# Interface mutations in a minibinder against a CdaR family regulator

An aspartate ringed by three binder arginines marked the modelled binding site on the target, a CdaR family transcriptional regulator from Paenibacillus (possibly a single domain of it). Beside it, the second and third helices of the 74-residue minibinder covered a largely hydrophobic surface.

Target sequence: MILFISHTLMAFLHNGQHTAKTSSELNIHKNTLLYRVNKIKKLLNSSLDEGDELFSYQLSFKILDYMSSQL

Starting binder: DPEDDFTPEGFARIRRNPNAPREIRFLMIIADHAQSITAIRRAARTDPNLTPAQVAALVKKALKKFAKDVKDHQ

Predicted complex (target, then binder):
């Protein structure tokens, strides 16, 4: 089960870091999404623009989805 | 839905949410796992002495920790 903040990050990565697609999926304004993503980047101490990190976060969320389906 | 949860006022609302500390802790569990996988992948590319079996063991250890951290958080 993914919490509010983690869900924002997951949606952002799922949509290829496209602001418009992600804000539409979450039903929020694009400026709100950008603000949330910037705060998440600061919390993670990461720019989320490096391919190895992007892959690792995407993998982490897929593993979470798998674990949720087993419960 | 106030798009401003990450303003000073938004953080005040999150702080009043009884699950707010749990949300931050969960994000850190995800970050720890992602950073571990990133480090393993970088080591696999750059360390000529690291065997595929050793990489698999490191990944397996990272996955076990991640699963335990997620279960303990719930």
């Amino acid at each position: 089960m993914i919490l509010f903040i983690s869900h924002t990050l997951m949606a952002f990565l799922h949509n290829g870091q496209h602001t418009a697609k992600t804000s539409s999926e979450l039903n929020i304004h694009k400026n709100t999404l950008l603000y949330r993503v910037n705060k998440i980047k600061k919390l993670l101490n990461s720019s989320l623009d490096e391919g190895d990190e992007l892959f690792s976060y995407q993998l982490s969320f897929k593993i979470l989805d798998y674990m949720s389906s087993q419960l | 839905d106030p798009e401003d949860d990450f303003t000073p006022e938004g953080f005040a609302r999150i702080r009043r949410n009884p699950n707010a500390p749990r949300e931050i802790r969960f994000l850190m569990i995800i970050a720890d796992h992602a950073q571990s996988i990133t480090a393993i992948r970088r080591a696999a590319r750059t360390d000529p002495n690291l065997t595929p079996a050793q990489v698999a063991a490191l990944v397996k250890k990272a996955l076990k920790k991640f699963a335990k951290d997620v279960k303990d958080h719930q």

All structures and binding outcomes were computed, not measured. Each mutant was made from the current lead, initially the starting binder.

## Glutamate 23 to proline, aspartate 32 to serine, isoleucine 37 to methionine

Binder Glu23 lay against target Leu3 and Phe4, Ile37 touched target Ser56, and Asp32 had no stable partner. Together, the mutations compromised predicted affinity. Pro23 retained only target Leu3, and hydrogen bonds to target Asp52 and Ser56 were lost, possibly because helix 2 shifted.

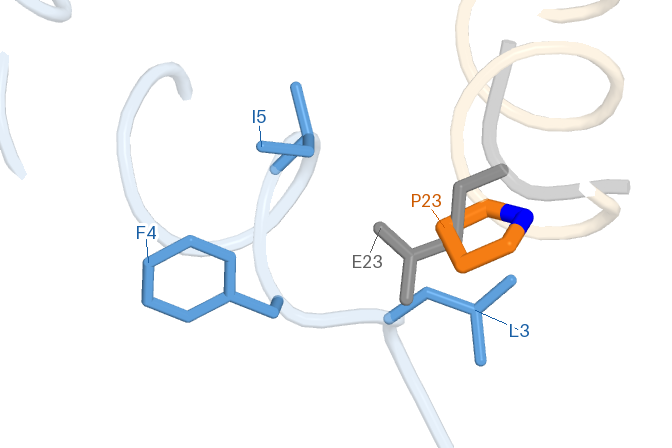
Glutamate 23 to proline, with the old side chain gray, the new one orange, and target Leu3, Phe4 and Ile5 blue. In every panel, a dashed line is a polar contact in that particular model; the discussion ignores those that don't recur across predictions.

## Leucine 27 to alanine

Leu27, in binder helix 2, nestled against target Leu43 and Leu44. Shortening it was strongly unfavorable for predicted binding. No reliable complex emerged, suggesting that this hydrophobic patch needed a larger side chain.

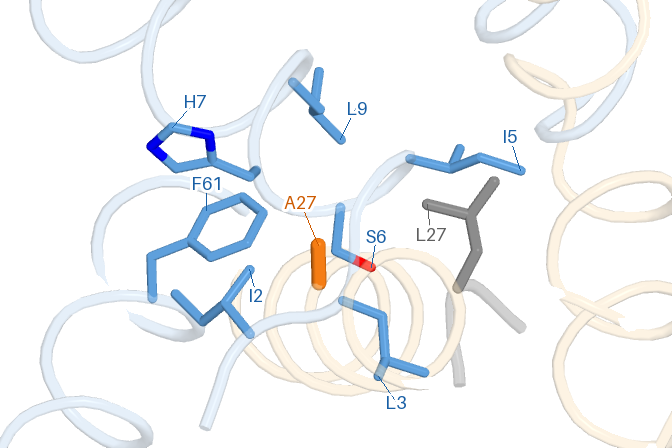
Leucine 27 to alanine, overlaid on the lead's pose near target Ile5, Leu9 and Phe61.

## Phenylalanine 6 to leucine, isoleucine 37 to phenylalanine, histidine 73 to leucine

Binder Phe6 rested on target Arg36 and Lys39, Ile37 met target Ser56, and His73 grazed target Leu3. Predicted affinity was severely compromised. The binder could not be placed confidently, and no single cause could be isolated.

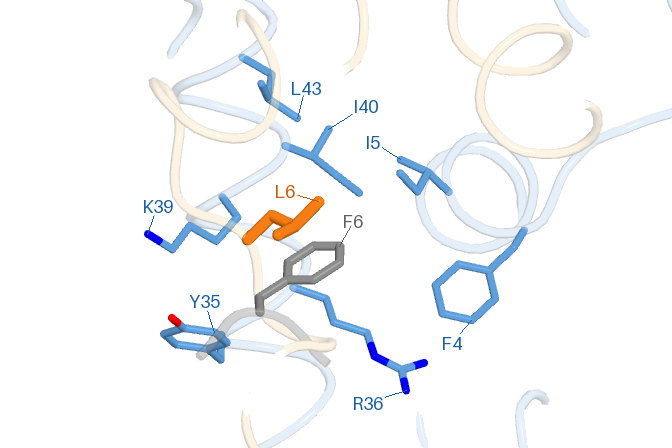
Phenylalanine 6 to leucine, overlaid on the lead's pose near target Arg36 and Lys39.

## Aspartate 1 to arginine, leucine 27 to glutamine, arginine 41 to histidine

Binder Asp1 had no lasting contact, Leu27 met the target's leucine pair, and Arg41 formed a salt bridge with target Asp52. With these mutations, predicted affinity fell sharply. No dependable pose remained, plausibly because a polar amide entered a hydrophobic patch while a charge pair disappeared.

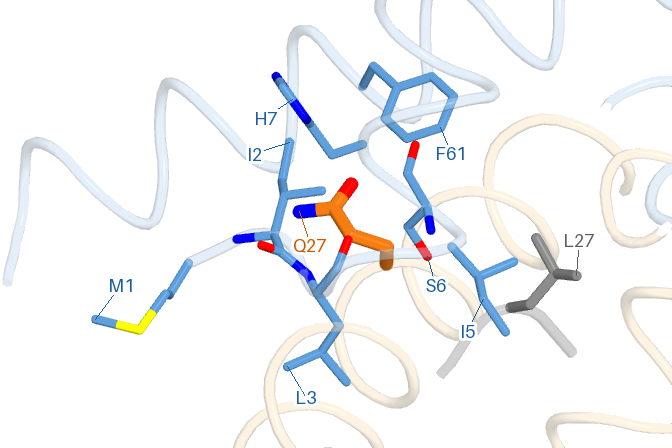
Leucine 27 to glutamine, overlaid on the lead's pose near target Ile5 and Phe61.

## Threonine 38 to histidine

Binder Thr38 hydrogen-bonded to target Ser56 and the backbone of target Asp52. Histidine reduced modelled target engagement. It touched target Asp52 and Glu53 but kept only its backbone bond to target Ser56, and binder Ile30 lost some packing. The ring probably fitted poorly where a small hydroxyl had sat.

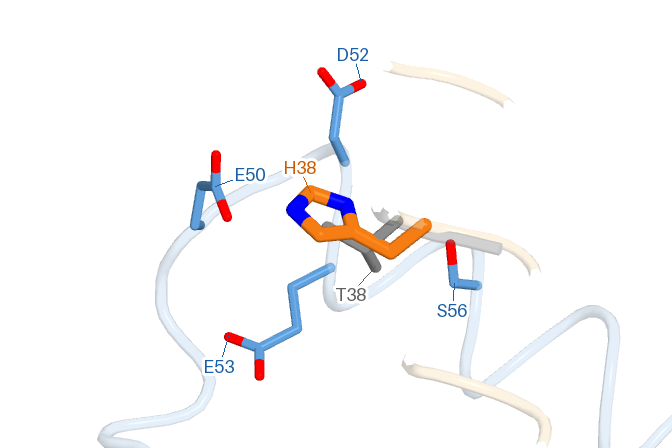
Threonine 38 to histidine, with target Asp52, Glu53 and Ser56.

## Aspartate 5 to leucine, phenylalanine 11 to arginine, isoleucine 37 to methionine

Binder Asp5 brushed target Phe4, Phe11 leaned on target Lys39, and Ile37 met target Ser56. Against the current lead, the mutant was a poorer predicted binder. Leu5 reached target Leu43, but Arg11 found no partner. Hydrogen bonds to target Asp52 and Ser56 vanished, as in the earlier Met37 mutant, so methionine may have contributed.

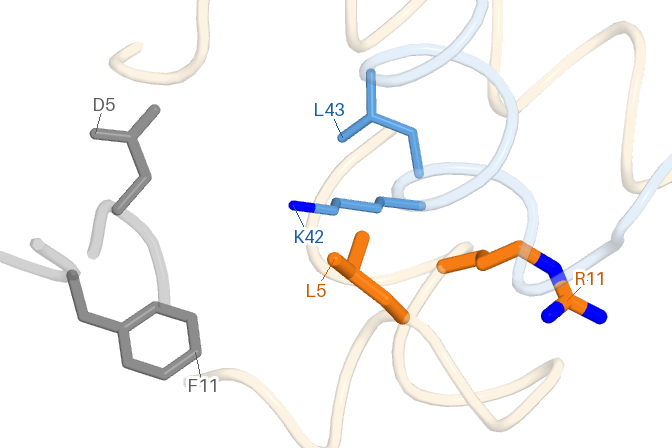
Phenylalanine 11 to arginine and aspartate 5 to leucine near target Lys42 and Leu43, with the old binder superimposed.

## Arginine 41 to lysine

Binder Arg41 paired with target Asp52 and lay against target Phe55. The mutation spared predicted affinity but was not retained. Lysine kept both contacts, suggesting that either long, positive side chain sufficed.

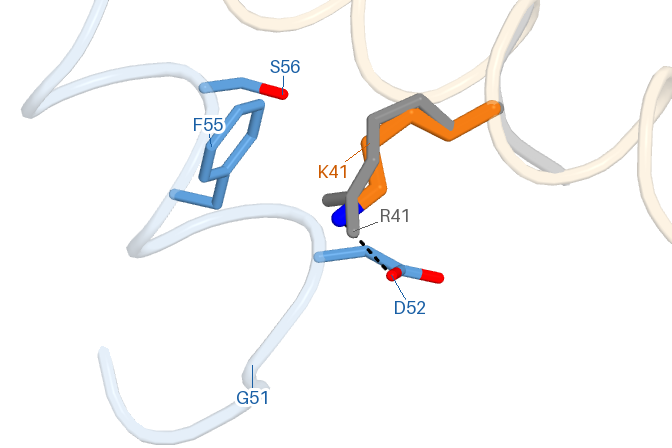
Arginine 41 to lysine, with target Asp52 and Phe55.

## Glutamate 23 to lysine

Binder Glu23 contacted target Leu3 and Phe4, near the start of a target helix. Reversing its charge was highly unfavorable for predicted binding. No confident placement survived, perhaps because the partially positive end of that helix disfavored lysine.

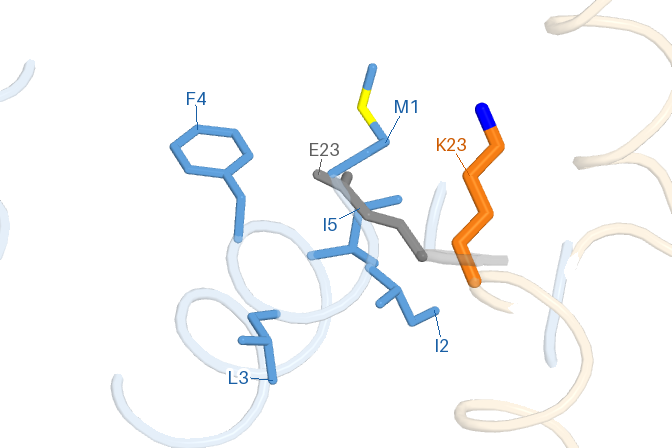
Glutamate 23 to lysine, with target Leu3, Phe4 and Ile5.

## Alanine 34 to proline

Binder Ala34 sat against target Ser56 and Tyr57, its backbone bonded to the serine. Predicted affinity was greatly compromised. No reliable complex formed; proline, which lacks an amide hydrogen, probably distorted helix 2.

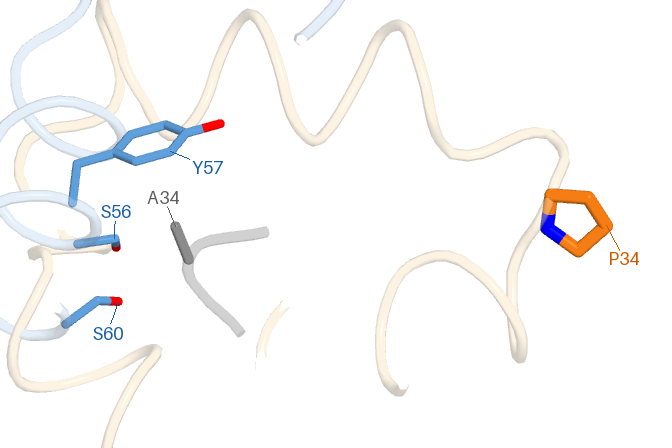
Alanine 34 to proline, overlaid on the lead's pose near target Ser56 and Tyr57.

## Phenylalanine 6 to glutamate, glutamate 23 to valine, phenylalanine 26 to glutamine

Binder Phe6 touched target Arg36 and Lys39, Glu23 met target Leu3 and Phe4, and Phe26 spanned target Leu3 and Leu64. On their replacement, computed affinity fell steeply. The pose became uncertain, conceivably through the loss of two aromatic rings, although valine could also have contributed.

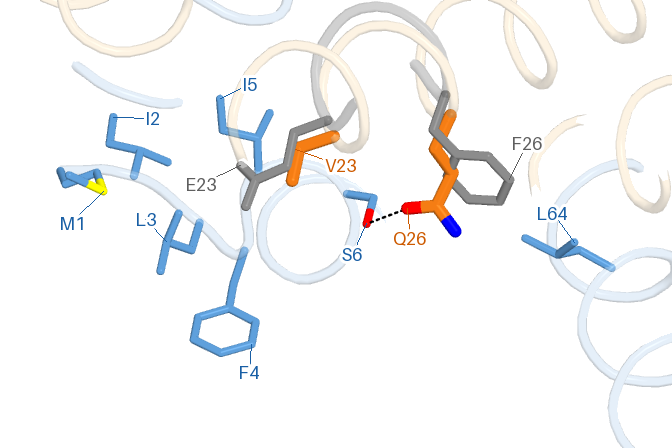
Glutamate 23 to valine and phenylalanine 26 to glutamine, with target Leu3, Phe4 and Leu64.

## Asparagine 17 to arginine

Asn17, in a binder loop, made no persistent target contact. Arginine improved predicted engagement, and this mutant became the current lead. Arg17 lay against target Phe4, while binder Glu23 gained hydrogen bonds to the backbone of target Phe4 and Ile5. Arginine's flat, charged tip suits aromatic rings and may have steadied this end of the target helix.

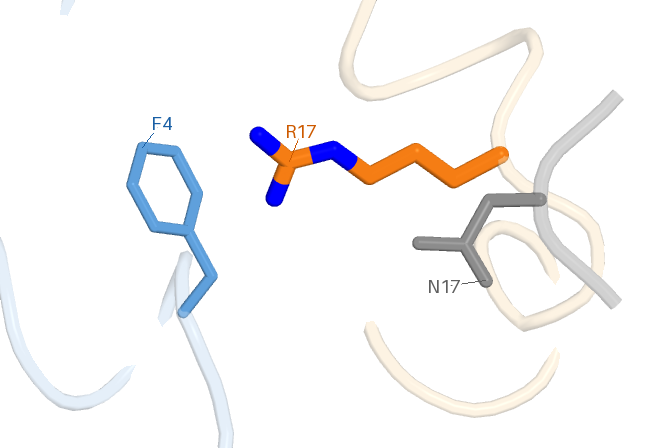
Asparagine 17 to arginine, with target Phe4.

## Glutamate 3 to aspartate, glutamate 23 to aspartate, histidine 73 to phenylalanine

Binder Glu3 now lacked a stable partner, Glu23 held those backbone bonds, and His73 skimmed target Leu3. Predicted binding was essentially unchanged, and the lead stood. Asp23 added a bond to the backbone of target Ser6, and Phe73 settled on target Leu3. The contacts did not explain the lack of gain.

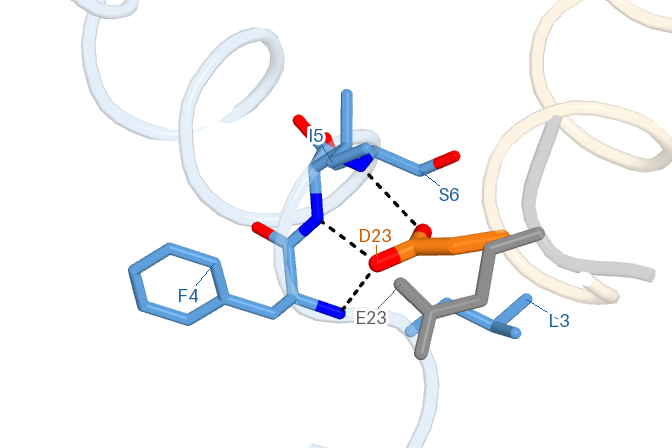
Glutamate 23 to aspartate, with target Phe4, Ile5 and Ser6.

## Isoleucine 14 to glutamate, arginine 15 to glutamate, isoleucine 37 to asparagine

Binder Ile14 touched target Phe4, Arg15 had no regular partner, and Ile37 met target Ser56. The mutations boosted predicted affinity, and all three were carried forward. Glu14 formed a salt bridge with target Arg36, while Glu15 and Asn37 hydrogen-bonded to target Tyr35 and Ser56, respectively. Binder His33 gained a bond to target Ser60, although binder Glu23 lost its bonds to the target backbone. Better polar matching probably helped, but no mutation could be credited alone.

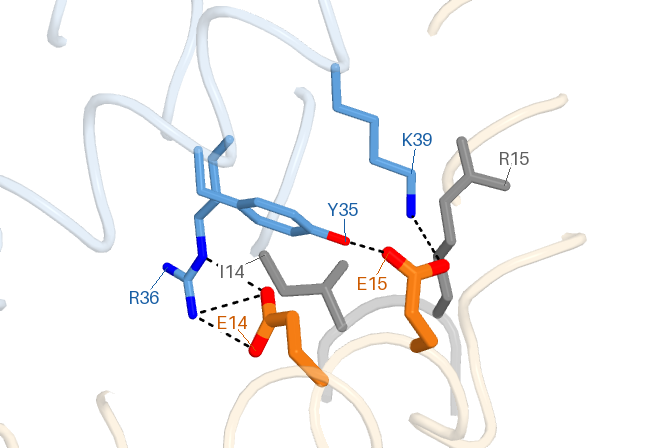
Isoleucine 14 and arginine 15 to glutamate near target Tyr35 and Arg36, with the old binder superimposed.

## Isoleucine 24 to phenylalanine, leucine 27 to isoleucine, arginine 41 to glutamate

Binder Ile24 and Leu27 occupied the patch around target Leu43, and Arg41 paired with target Asp52. The combination was strongly unfavorable for predicted binding. Phe24 and Ile27 still made hydrophobic contacts, but Glu41 brought a negative charge near target Asp52. Repulsion was a likely cause, though binder Ile30 also lost packing.

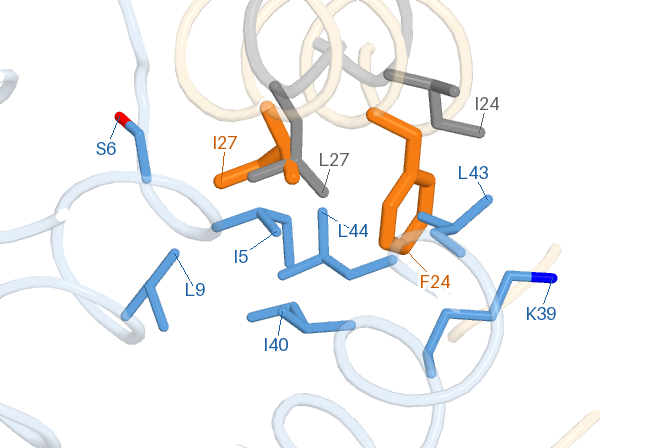
Leucine 27 to isoleucine and isoleucine 24 to phenylalanine, with target Ile5, Leu43 and Leu44.

## Glutamate 14 to aspartate

Binder Glu14 paired with target Arg36. Predicted affinity was effectively unaltered, and glutamate stayed. The shorter acid preserved the salt bridge, suggesting some latitude in length.

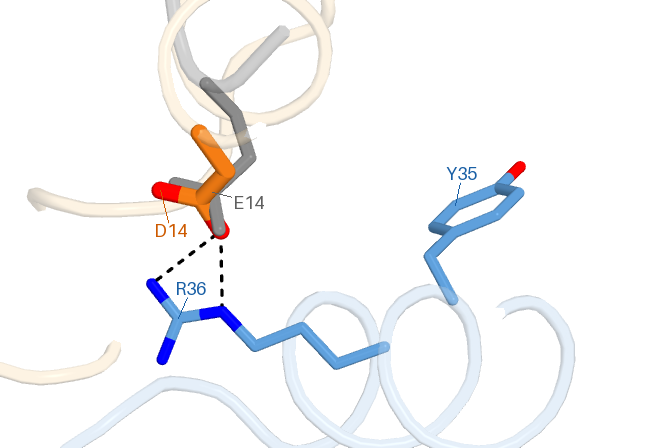
Glutamate 14 to aspartate, with target Tyr35 and Arg36.

## Glutamate 3 to aspartate, proline 18 to leucine, asparagine 37 to isoleucine

Binder Glu3 and Pro18 lacked stable contacts, while Asn37 bonded to target Ser56. Predicted affinity held steady, leaving the lead in place. Leu18 tucked among target Phe4, Ile5, Tyr35, Arg36 and Lys39, perhaps offsetting lost hydrogen bonds to target Ser56 and Ser60.

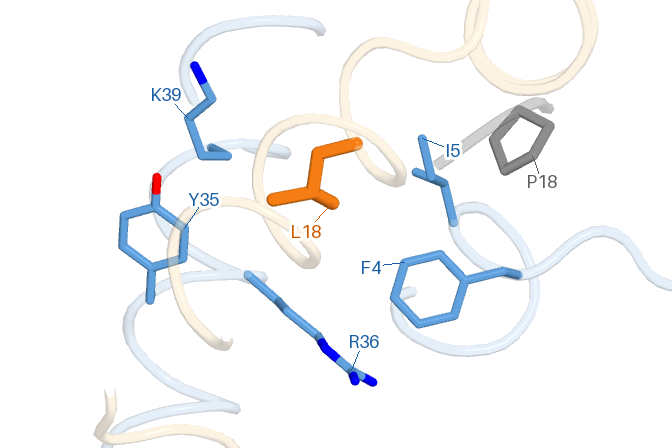
Proline 18 to leucine near target Phe4, Ile5 and Tyr35, with the old binder superimposed.

## Glutamate 3 to aspartate, aspartate 4 to glycine, alanine 12 to glutamate

None of these binder residues consistently touched the target. Modelled engagement was comparable to that of the current lead, which was kept. Asp3 gained a hydrogen bond to target Asn31, probably too peripheral to matter.

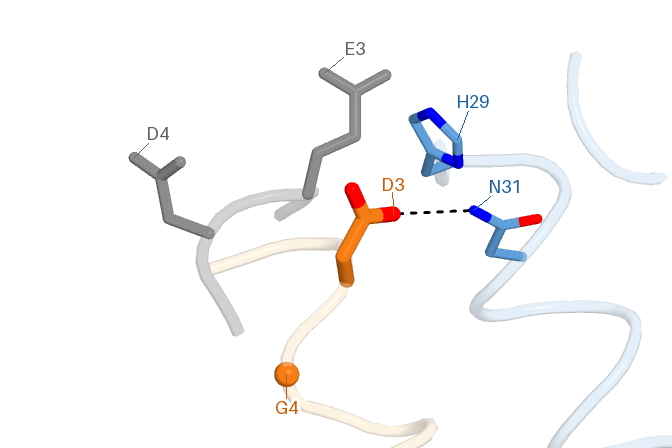
Glutamate 3 to aspartate and aspartate 4 to glycine near target His29 and Asn31, with the old binder superimposed.

## Glutamate 15 to arginine

Binder Glu15 hydrogen-bonded to target Tyr35. The reversion was predicted to bind about as well and was not adopted. Arginine rested against the same tyrosine, implying that the hydrogen bond was dispensable.

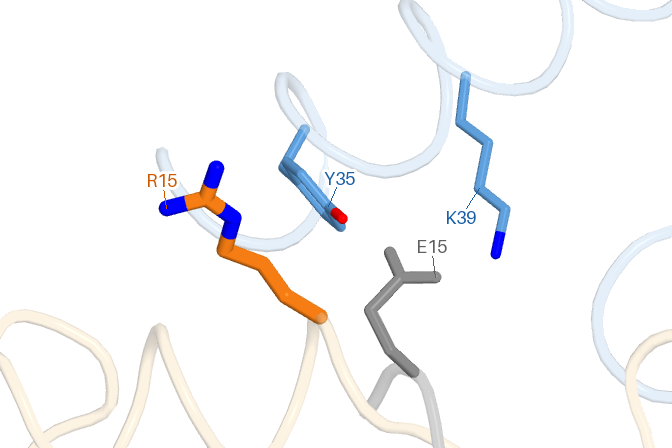
Glutamate 15 to arginine, with target Tyr35 and Lys39.

## Aspartate 4 to glycine, phenylalanine 11 to leucine, glutamate 23 to serine

Binder Asp4 had no firm contact, Phe11 now met target Tyr35, and Glu23 touched target Phe4. The mutations spared predicted affinity and were not carried forward. Leu11 kept the tyrosine contact, and Ser23 bonded to the backbone of target Phe4 and Ile5, suggesting that a small hydroxyl could replace the acid.

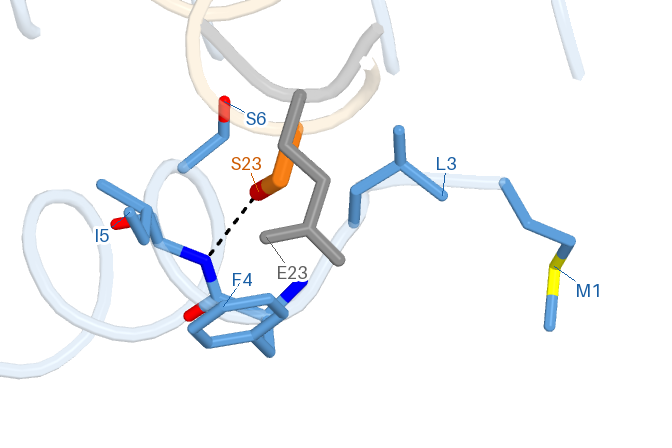
Glutamate 23 to serine, with target Leu3, Phe4 and Ile5.

## The final design and the target's preferences

The best design combined asparagine 17 to arginine, isoleucine 14 to glutamate, arginine 15 to glutamate and isoleucine 37 to asparagine. Its predicted binding far exceeded the starting binder's, with moderate confidence in the interface.

Final binder: DPEDDFTPEGFAREERRPNAPREIRFLMIIADHAQSNTAIRRAARTDPNLTPAQVAALVKKALKKFAKDVKDHQ

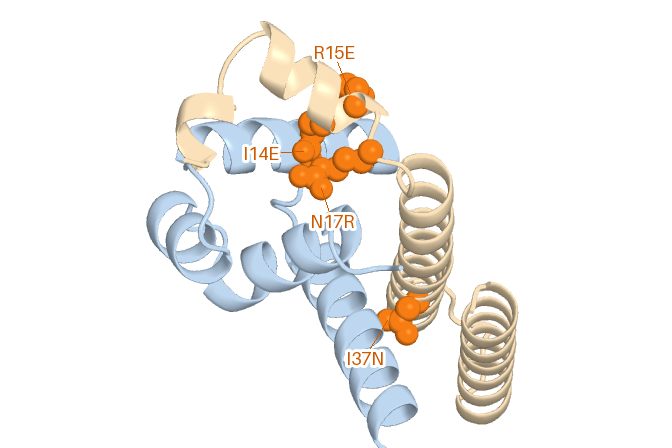
The final complex, with the target pale blue, the binder pale orange and the mutated side chains as orange spheres.

The predictions favored an intact binder helix 2 carrying most of the interface. Its hydrophobic stretch placed Leu27 against target Leu43 and Leu44, and Phe26 and Ile30 around target Leu64, supported by binder Phe66 and Val70. Compact Ala34 and Thr38 suited target Ser56. Arginine or lysine at binder position 41 met target Asp52, alongside binder Arg42 and Arg45.

At the rim, the predictions favored binder Arg17 against target Phe4 and, less certainly, an acid at position 14 facing target Arg36. Binder position 23 accommodated glutamate, aspartate or serine, all able to accept hydrogen bonds, and position 15 tolerated either charge. The clearest changes to avoid in the binder were lysine at 23, alanine at 27, proline at 34 and histidine at 38. Glutamine at 27 and glutamate at 41 also appeared unfavorable, but were examined only alongside other mutations.